Scientist: The target is a Sel1 repeat family protein from Pseudomonadota, possibly just one domain of it. Sel1 repeats are short helical units that stack side by side, often forming surfaces that bind other proteins. The binder is a nanobody, and both chains are numbered straight through from their first residue.
Target sequence: MRLNAMRKKIPVTVDSANMKRTLIPAILVFLTALNLHAGTPEGLAAAERGDYKTAFSEFLEAAKHGDAEAAKNIGWMYQHGRGVKSNFSEAMKWYRIAAEAGNPIAQNNLGHMLKAGYGGTRNPTEAMKWFEKSVAQNYPEAKANIGLMFCNGEGVERNFETCAKWLRKAADDGVAQAQFSLAVLYIGGAGVAKNESEAKKWAEKAAAQGHAEARTWLRIMSDTKSRGQNP
Starting nanobody: EVQLQASGGGLVQAGGSLRLSCAASRSSRSIIWTGWYRQAPGKQRELVASIFLNGDTNYPDSVKGRFAISRDNAENTVYLQMNSLKPEDTAVYYCNTLFSNFRFFWGQGTQVTVSS

Computed backbone of the complex, before any changes:
């Protein structure tokens, strides 16, 4: 069945500003193979063609019948203005429907919106709870988000050591944002012992995945080093 | 959401001093790294000072000993003290700041003009 193959191609959502830039992979969404409802296969096909109005209509029909993947897709479409006018309040409502139904990507995306205050009042305490549910389902990006909350002291007391531990878990899973963030912690010696070799290793891994801030940072560090700066 | 304002530029005679500031407003995020850059007319933008959250600083040879970067975490502000200014220091100065969400932001430039 072609839909099963599509379901396994995109483990990462496009809900973060630091995620991959290609919209076509971002449109490919996760489905539970045997939980498809009427309209979801048609919605995925329409989205693959770039027919976002049809995709939205098909996902809406499937979501009305309890399809959590369709609800997550509607949330994404409202967040990015695909097939509908962008609306963060609607995006949050649809992500909450999907998150309550156990969708780990929607749990992570809802957490991110709550932390940032997109579509409503900022609520980092609730955001942490949703990230934890997403981590319980082994969603790697949620590990990075928990780490970043500790680095920023959002809903928790700031703790760079706890941040580094969470970021390491996500970095080992290949999350580019976590790899870059961990590299910065190693340069500064925040939460980990200062180690430029480890910092370069992790920044290069993130840059190899196309992480823009990692490429910028590596260029800055190279320029500083080549001009005779203190190591 | 985050707004960076670089300020403190102006006209000064050679040998004089100026202090630039890069203030972040409407953000509770910590500053992890700030770099001060300058761009003279017809030149590429160059880094002239940087400071990391642990206090480590870096300077190119062209300004080392004359420029000093510092930070005030309580005010979420980074300063560039520029001493012994030369006409070749004439440029628009910019700050680029990495916040604790690991995103870079550029401040608007401030003009520094050093007359002979």
């Amino acid at each position: 069945m072609r839909l099963n193959a599509m379901r396994k191609k995109i483990p990462v959502t496009v809900d973060s500003a630091n995620m991959k830039r290609t919209l076509i992979p971002a449109i490919l969404v996760f489905l539970t193979a045997l939980n498809l409802h009427a309209g979801t296969p048609e919605g995925l096909a329409a989205a693959e063609r770039g027919d976002y109005k049809t995709a939205f209509s098909e996902f809406l029909e499937a979501a009305k019948h309890g399809d959590a993947e369709a609800a997550k897709n509607i949330g994404w479409m409202y967040q990015h203005g695909r097939g509908v006018k962008s609306n963060f309040s609607e995006a949050m409502k649809w992500y909450r429907i999907a998150a309550e139904a156990g969708n780990p990507i929607a749990q992570n995306n809802l957490g991110h919106m709550l932390k940032a205050g997109y579509g409503g009042t900022r609520n980092p305490t609730e955001a942490m709870k949703w990230f934890e549910k997403s981590v319980a389902q082994n969603y790697p990006e949620a590990k990075a988000n928990i780490g970043l909350m500790f680095c920023n002291g959002e809903g928790v007391e700031r703790n760079f050591e706890t941040c580094a531990k969470w970021l390491r878990k996500a970095a080992d899973d290949g999350v580019a944002q976590a790899q870059f963030s961990l590299a910065v912690l190693y340069i500064g010696g925040a939460g980990v012992a200062k180690n430029e070799s480890e910092a370069k290793k992790w920044a290069e891994k993130a840059a190899a995945q196309g992480h823009a801030e990692a490429r910028t940072w590596l260029r800055i560090m190279s320029d500083t080093k080549s001009r005779g700066q203190n190591p | 959401e985050v707004q960076l304002q670089a300020s403190g530029g102006g006209l000064v005679q050679a040998g004089g001093s100026l202090r630039l500031s890069c203030a972040a407003s409407r953000s509770s995020r910590s500053i992890i790294w700030t770099g001060w850059y300058r761009q003279a007319p017809g030149k590429q933008r160059e880094l002239v000072a940087s400071i990391f959250l642990n206090g480590d600083t870096n300077y190119p040879d062209s300004v080392k000993g004359r420029f000093a970067i510092s930070r005030d975490n309580a005010e979420n502000t980074v300063y560039l003290q520029m001493n012994s200014l030369k006409p070749e220091d004439t440029a628009v100065y910019y700050c680029n700041t990495l916040f604790s969400n690991f995103r870079f932001f550029w401040g608007q430039g401030t003009q520094v003009t050093v007359s002979s």
Where does the nanobody sit?

Colleague: On a mostly helical face of the target, at its C-terminal end. The centre is greasy: target residues L148, F180, V184, I187, W217 and I220 meet binder residues I32, W33, F52, L98, F102 and F104. Polar and charged contacts surround it: binder R29 with target E154, S30 with R158, D56 with K194, S100 with N152, and R103 with E213. Nothing here comes from a lab. The structures are computed, and each effect is called from how a structure prediction model rates the interface.

Scientist: The first mutant carries S30R, N54D and F102M. In the parent, S30 hydrogen-bonds to target R158, N54 packs against G188, and F102 sits among L148, F180, S181 and V184. Do these edits hurt or help predicted binding?

Colleague: They hurt, by a plain margin, so the parent stays. The model settles on no reliable placement for this mutant, so there are no new contacts to read. One possible factor is that S30R sets a positive charge near the target's own R158, but the three edits can't be separated.

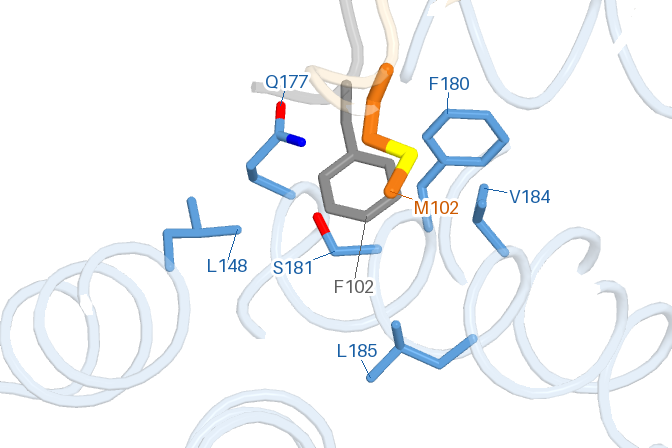
Close-up of F102M, with the old side chain gray, the new one orange, and target residues L148, Q177, F180, S181, V184 and L185 blue. Here and below, any dashes link polar atoms that lie close in one sampled model; a bond that most other predictions lack is treated as absent in the text.

Scientist: Next, S30T with S100G. S30 still bonds to R158, and S100 hydrogen-bonds to N152. If the binder carried both, would its predicted binding get stronger?

Colleague: Yes, plainly stronger, and both edits are carried forward. T30 keeps the hydrogen bond to R158, while G100 reaches N152 through its backbone instead. Binder F52 and L98 now also pack on W217. That extra greasy contact may be what helps, though the pair doesn't show which edit matters.

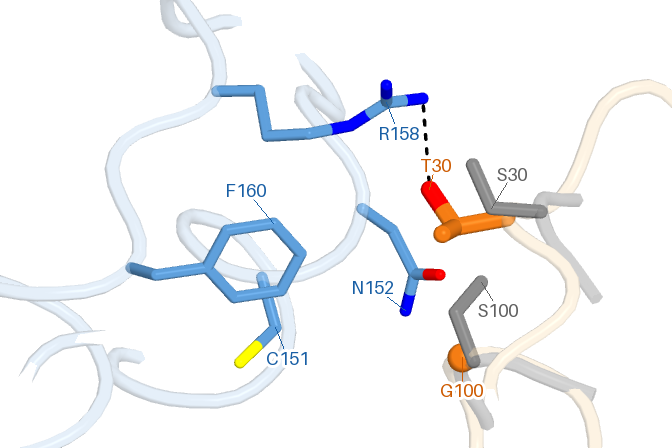
Close-up of S30T and S100G, with target residues C151, N152, R158 and F160.

Scientist: Now a single edit, F102V. F102 packs on L148, F180, S181 and V184. Does it sacrifice predicted binding strength?

Colleague: Yes, a great deal of it, and the parent stands. The model finds no dependable pose, so the contacts can't explain the loss directly. Valine is greasy too, but much smaller than phenylalanine, so it probably fills less of this patch. With only one edit, the predicted loss belongs to position 102.

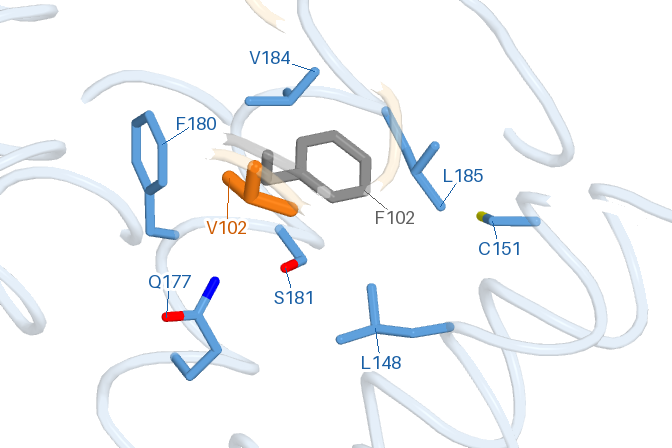
Close-up of F102V, with target residues L148, C151, Q177, F180, S181, V184 and L185.

Scientist: Another single edit, F104Y. F104 lies against E213, T216, W217 and I220. Does it hurt or help predicted binding?

Colleague: It hurts badly, and the parent is kept. Again there is no trustworthy pose. Tyrosine is phenylalanine plus a hydroxyl, so the likely problem is a polar group added where the ring meets largely nonpolar surface.

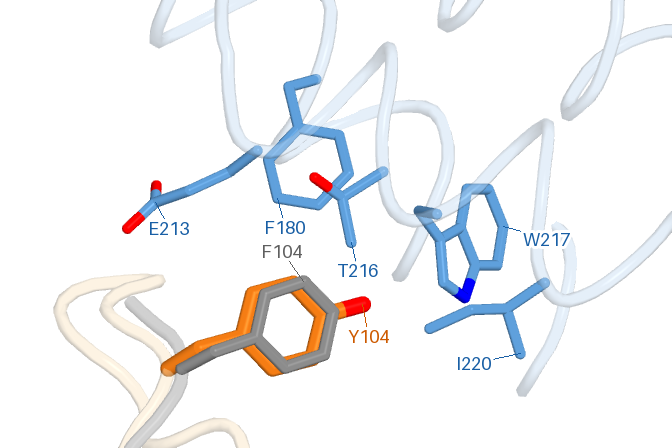
Close-up of F104Y, with target residues F180, E213, T216, W217 and I220.

Scientist: Then R29Y, F52T and L53I together. In this parent R29 packs on N152, F52 covers V184, I187, G188 and W217, and L53 touches F160. Would predicted binding get stronger?

Colleague: Yes, it is expected to be plainly stronger, and all three edits carry forward. The whole binder shifts on the target. Y29 still packs on N152, T52 now meets G188 and K194, and I53 touches F160 and A190. I32 gains F160, V184 and A190. There are costs: W33 leaves I220, N54 loses its hydrogen bond to the backbone of G188, and D56 loses its salt bridge with K194. Perhaps the smaller T52 makes room for the shift, but the edits weren't tried apart.

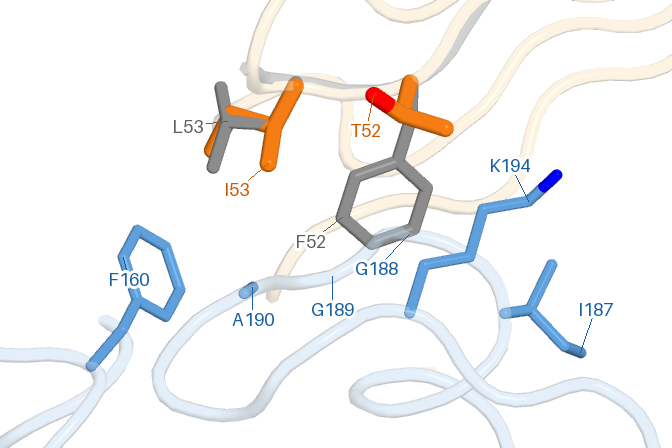
Close-up of F52T and L53I, the old binder laid onto the new pose, with target residues F160, I187, G188, G189, A190 and K194.

Scientist: Now G100S alone, which puts serine back at 100 while T30 stays. G100 makes only slight contact with C151 and N152 in the shifted pose. Does the edit sacrifice predicted strength?

Colleague: No, predicted strength plainly improves, and S100 joins the parent. It bonds to N152 twice, through its backbone and through its side chain, and Y37 now packs on I220. The side-chain hydrogen bond, which glycine can't make, is the likely reason.

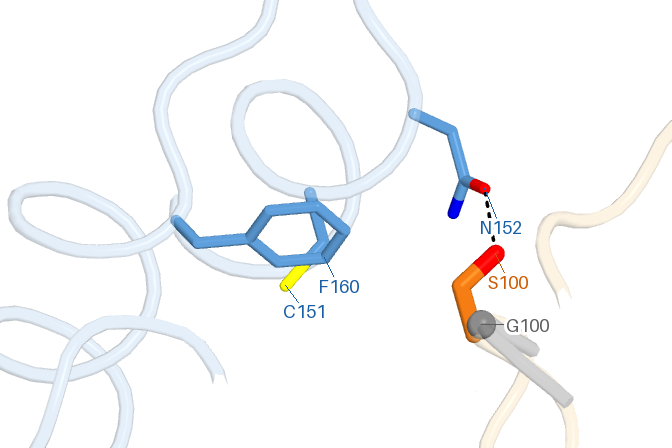
Close-up of G100S, with target residues C151, N152 and F160.

Scientist: Y29H, T30S and F104W come next. Y29 packs on N152, T30 bonds to R158 and packs on F160, and F104 touches F180, E213, T216, W217 and I220. Do they hurt or help predicted binding?

Colleague: They hurt it severely, so the parent is unchanged. H29 hydrogen-bonds to N152, and S30 keeps R158 but loses F160. W104 holds only T216 and I220. W33 and L98 both lose W217, and Q44 loses its bond to the backbone of D223. Tryptophan is larger than phenylalanine and may not fit this spot, though the other two edits could share the blame.

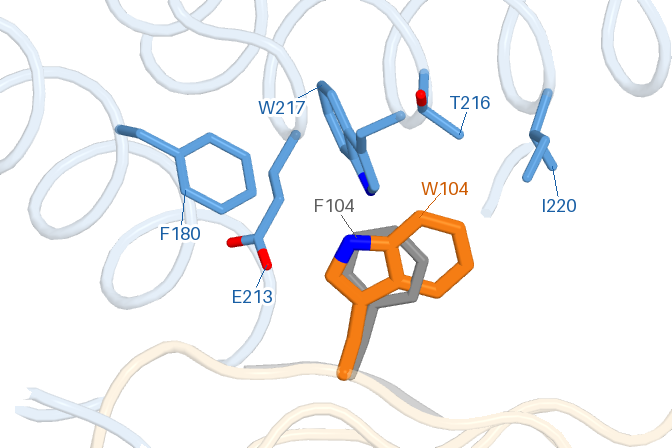
Close-up of F104W, with target residues F180, E213, T216, W217 and I220.

Scientist: What about N101R with F102N? N101 makes only marginal contact with L148, while F102 now packs on L148, C151, L167, S181, V184 and L185. Would predicted binding get stronger?

Colleague: No, it would weaken sharply, and the parent holds. R101 does form a salt bridge with E154, and N102 hydrogen-bonds to H211 while packing on F180 and S181. But Y29 loses N152, S100 loses its backbone hydrogen bond there, and F104 loses F180. A polar side chain in place of a greasy ring on a largely nonpolar patch is the likely trouble, and the new salt bridge doesn't make up for it.

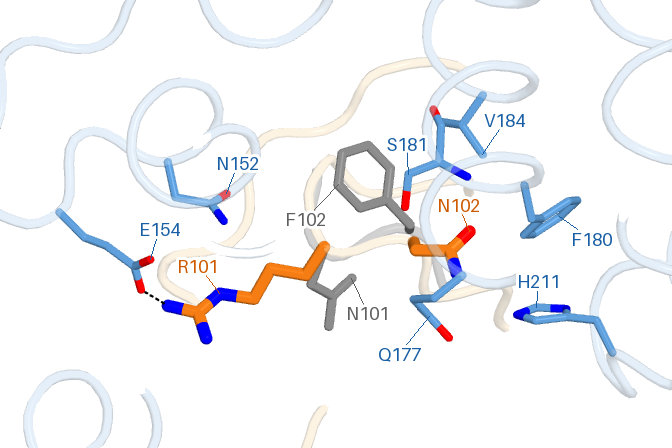
Close-up of F102N and N101R, with target residues N152, E154, Q177, F180, S181, V184 and H211.

Scientist: T52F and I53F, then. T52 packs on G188 and K194, I53 on F160 and A190. Do they sacrifice predicted strength?

Colleague: Yes, heavily, and neither is kept. The binder shifts again. F52 lands on I187, G188 and W217, and F53 on G188 and A190. W33 regains I220, D56 regains K194, and N58 packs on T224, but T30 loses both R158 and F160, and I32 loses F160. Two bulky rings probably can't be held in the parent's placement.

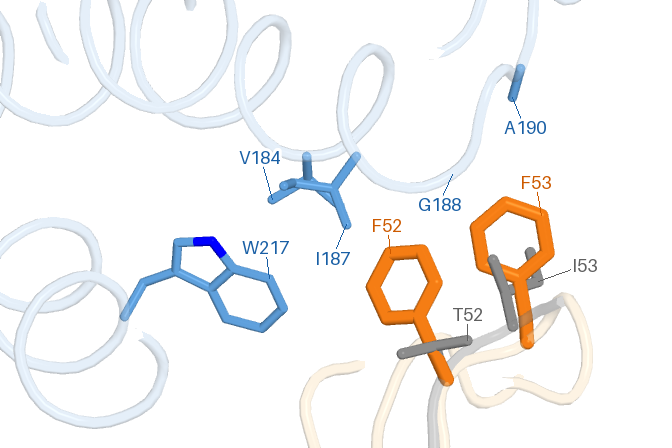
Close-up of T52F and I53F, the old binder laid onto the new pose, with target residues V184, I187, G188, A190 and W217.

Scientist: T52Q with L98I. T52 contacts are as before, and L98 packs on V184, I187 and W217. Hurt or help?

Colleague: Hurt, by a wide predicted margin, so the parent remains. Q52 keeps K194 but not G188, and I98 keeps V184 and I187 but not W217. W33 also leaves W217 for G188, Y37 loses I220, and N54 loses its bond to the backbone of G189. Isoleucine is as greasy as leucine but shaped differently, which may be why W217 is lost; the share due to each edit is unknown.

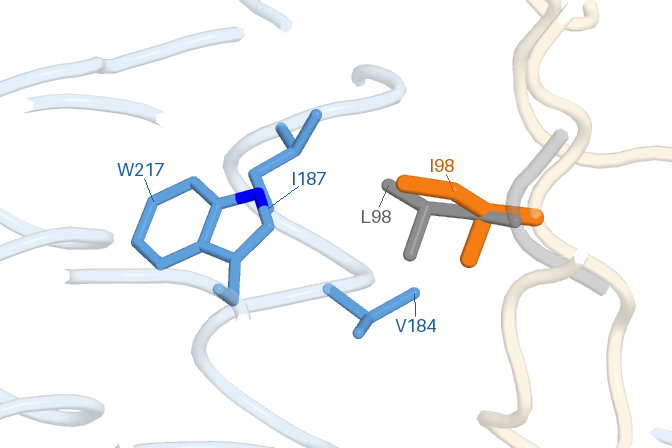
Close-up of L98I, with target residues V184, I187 and W217.

Scientist: Y29W, S100T and R103G. Y29 packs on N152, S100 holds N152 with its two hydrogen bonds, and R103 forms a salt bridge with E213. Would the mutant be predicted to bind more strongly?

Colleague: No, plainly more weakly, and the parent stays. W29 scarcely meets N152, T100 packs on C151 without either hydrogen bond, and G103 has little contact with E213. W33 loses W217 as well. Losing the charge pair with E213 is a likely part of it, but three edits changed together.

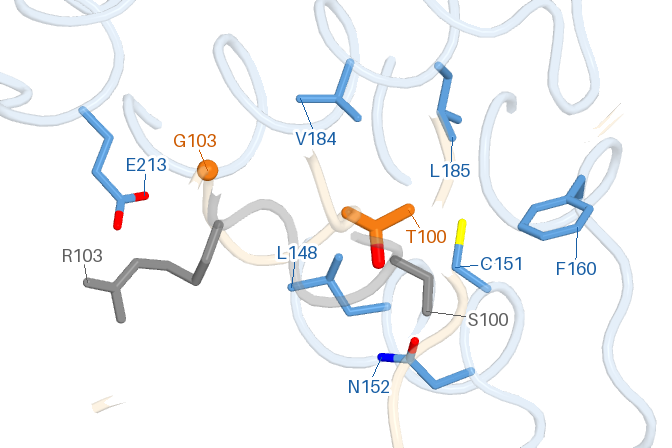
Close-up of S100T and R103G, with target residues L148, C151, N152, F160, V184, L185 and E213.

Scientist: I32W, I53N and S100Q. I32 packs on F160, V184 and A190, I53 on F160 and A190, and S100 bonds to N152. Is predicted strength sacrificed?

Colleague: Yes, a large amount, and the parent carries on. No pose is reliable enough to read. I53N puts a polar group where a greasy one met F160 and A190, which may contribute, but nothing separates it from the two larger side chains.

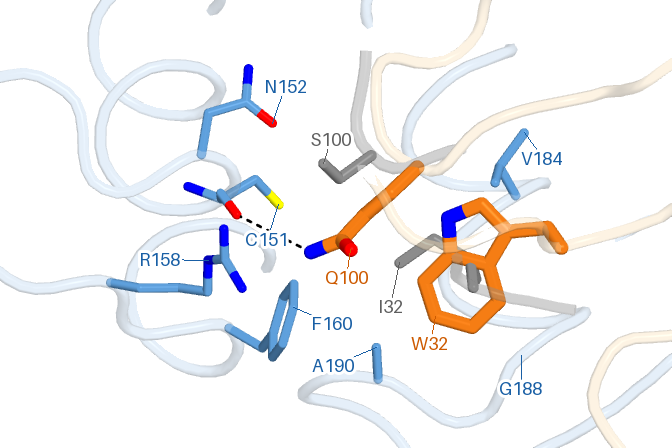
Close-up of I32W and S100Q, with target residues C151, N152, R158, F160, V184, G188 and A190.

Scientist: Y29F, I32F and L98I are all greasy replacements. The old contacts are the same: Y29 on N152, I32 on F160, V184 and A190, L98 on V184, I187 and W217. Do they hurt or help?

Colleague: They are predicted to hurt badly, and the parent is kept. F29 still packs on N152, and F32 keeps its contacts and adds L185. But I98 again misses W217, W33 loses W217 too, and Y37 loses I220. Weaker cover over W217 may be the reason, whichever edit causes it.

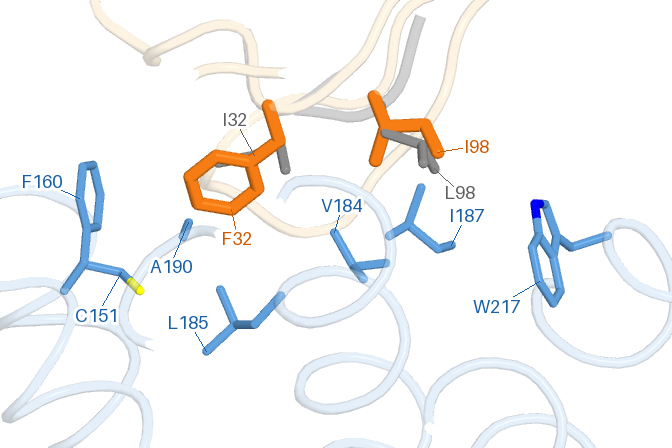
Close-up of I32F and L98I, with target residues C151, F160, V184, L185, I187, A190 and W217.

Scientist: I32S, I53H and F102D replace three greasy residues: I32 and I53 beside F160 and A190, and F102 among L148, C151, L167, S181, V184 and L185. Would predicted binding get stronger?

Colleague: No, far weaker, so nothing changes in the parent. There is no credible pose. A charged aspartate in that nonpolar patch is a likely cost, with the other edits possibly adding to it.

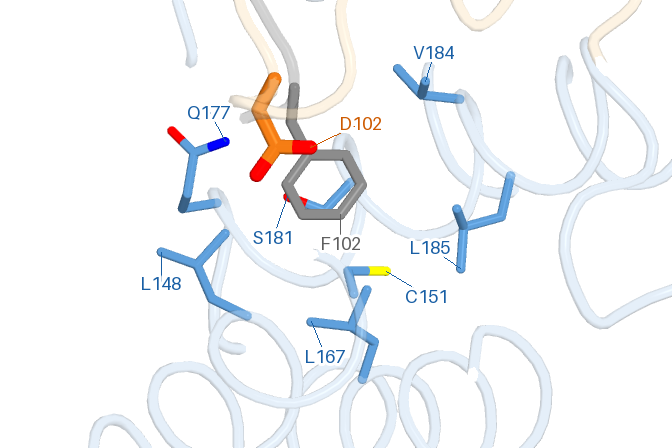
Close-up of F102D, the variant laid onto the earlier design's pose, with target residues L148, C151, L167, Q177, S181, V184 and L185.

Scientist: And I32P, F99E and R103K? I32 packs on F160, V184 and A190, F99 just grazes V184, and R103 pairs with E213. Is strength sacrificed?

Colleague: Yes, the predicted loss is large, and the parent survives. The model gives no firm pose. Lysine keeps the positive charge at 103, so charge there doesn't explain the drop. F99E puts a negative charge near greasy V184, which may matter, but the edits can't be told apart.

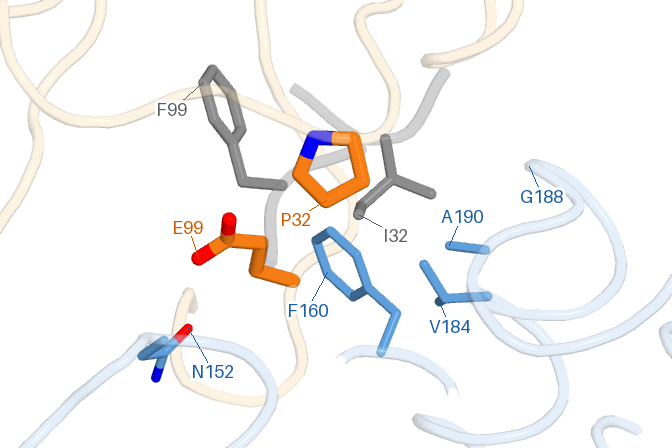
Close-up of I32P and F99E, with target residues N152, F160, V184, G188 and A190.

Scientist: Which design ends up best?

Colleague: The parent that gained G100S. Against the start it carries R29Y, S30T, F52T and L53I, with serine at 100 as it was originally, and it is predicted to bind far better.
Final nanobody: EVQLQASGGGLVQAGGSLRLSCAASRSSYTIIWTGWYRQAPGKQRELVASITINGDTNYPDSVKGRFAISRDNAENTVYLQMNSLKPEDTAVYYCNTLFSNFRFFWGQGTQVTVSS

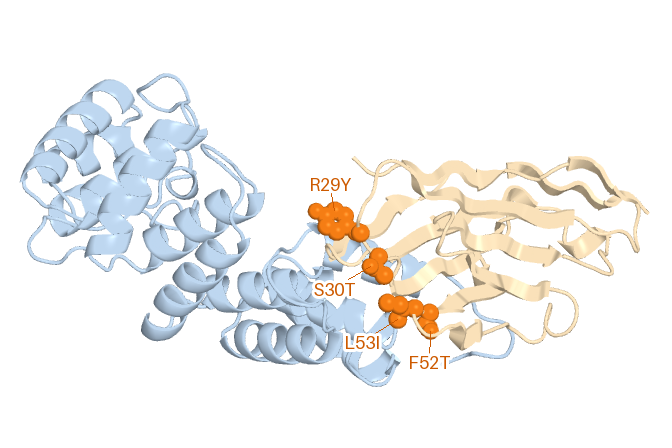
The whole final complex, target pale blue and binder pale orange, with the side chains that differ from the start as orange spheres.

Scientist: So what does this target want from a binder?

Colleague: The predictions favor a greasy core with a few well-placed polar contacts. Phenylalanine at 102 and 104 matters most clearly: F102V and F104Y each cost a great deal alone, and every other replacement there was in a mutant that fell. Keep 102 large and nonpolar, and avoid polar or charged groups.

At 98, leucine reaches W217; isoleucine missed it both times, though always in company. Isoleucine at 32 and 53 suits F160 and A190, and the mutants with bulkier, polar or proline replacements there all lost, again alongside other edits. At 52, small threonine came in with a gain, while phenylalanine and glutamine came with losses.

For the polar contacts, serine at 100 has the best support, since G100S helped alone through N152. Threonine at 30 keeps R158, and arginine there is a doubtful choice. Arginine at 103 pairs with E213, and neither glycine nor lysine came with a gain. Tyrosine at 29 is a reasonable default, less firmly supported. New polar contacts at the edge, like R101 with E154, are not expected to pay for a damaged core.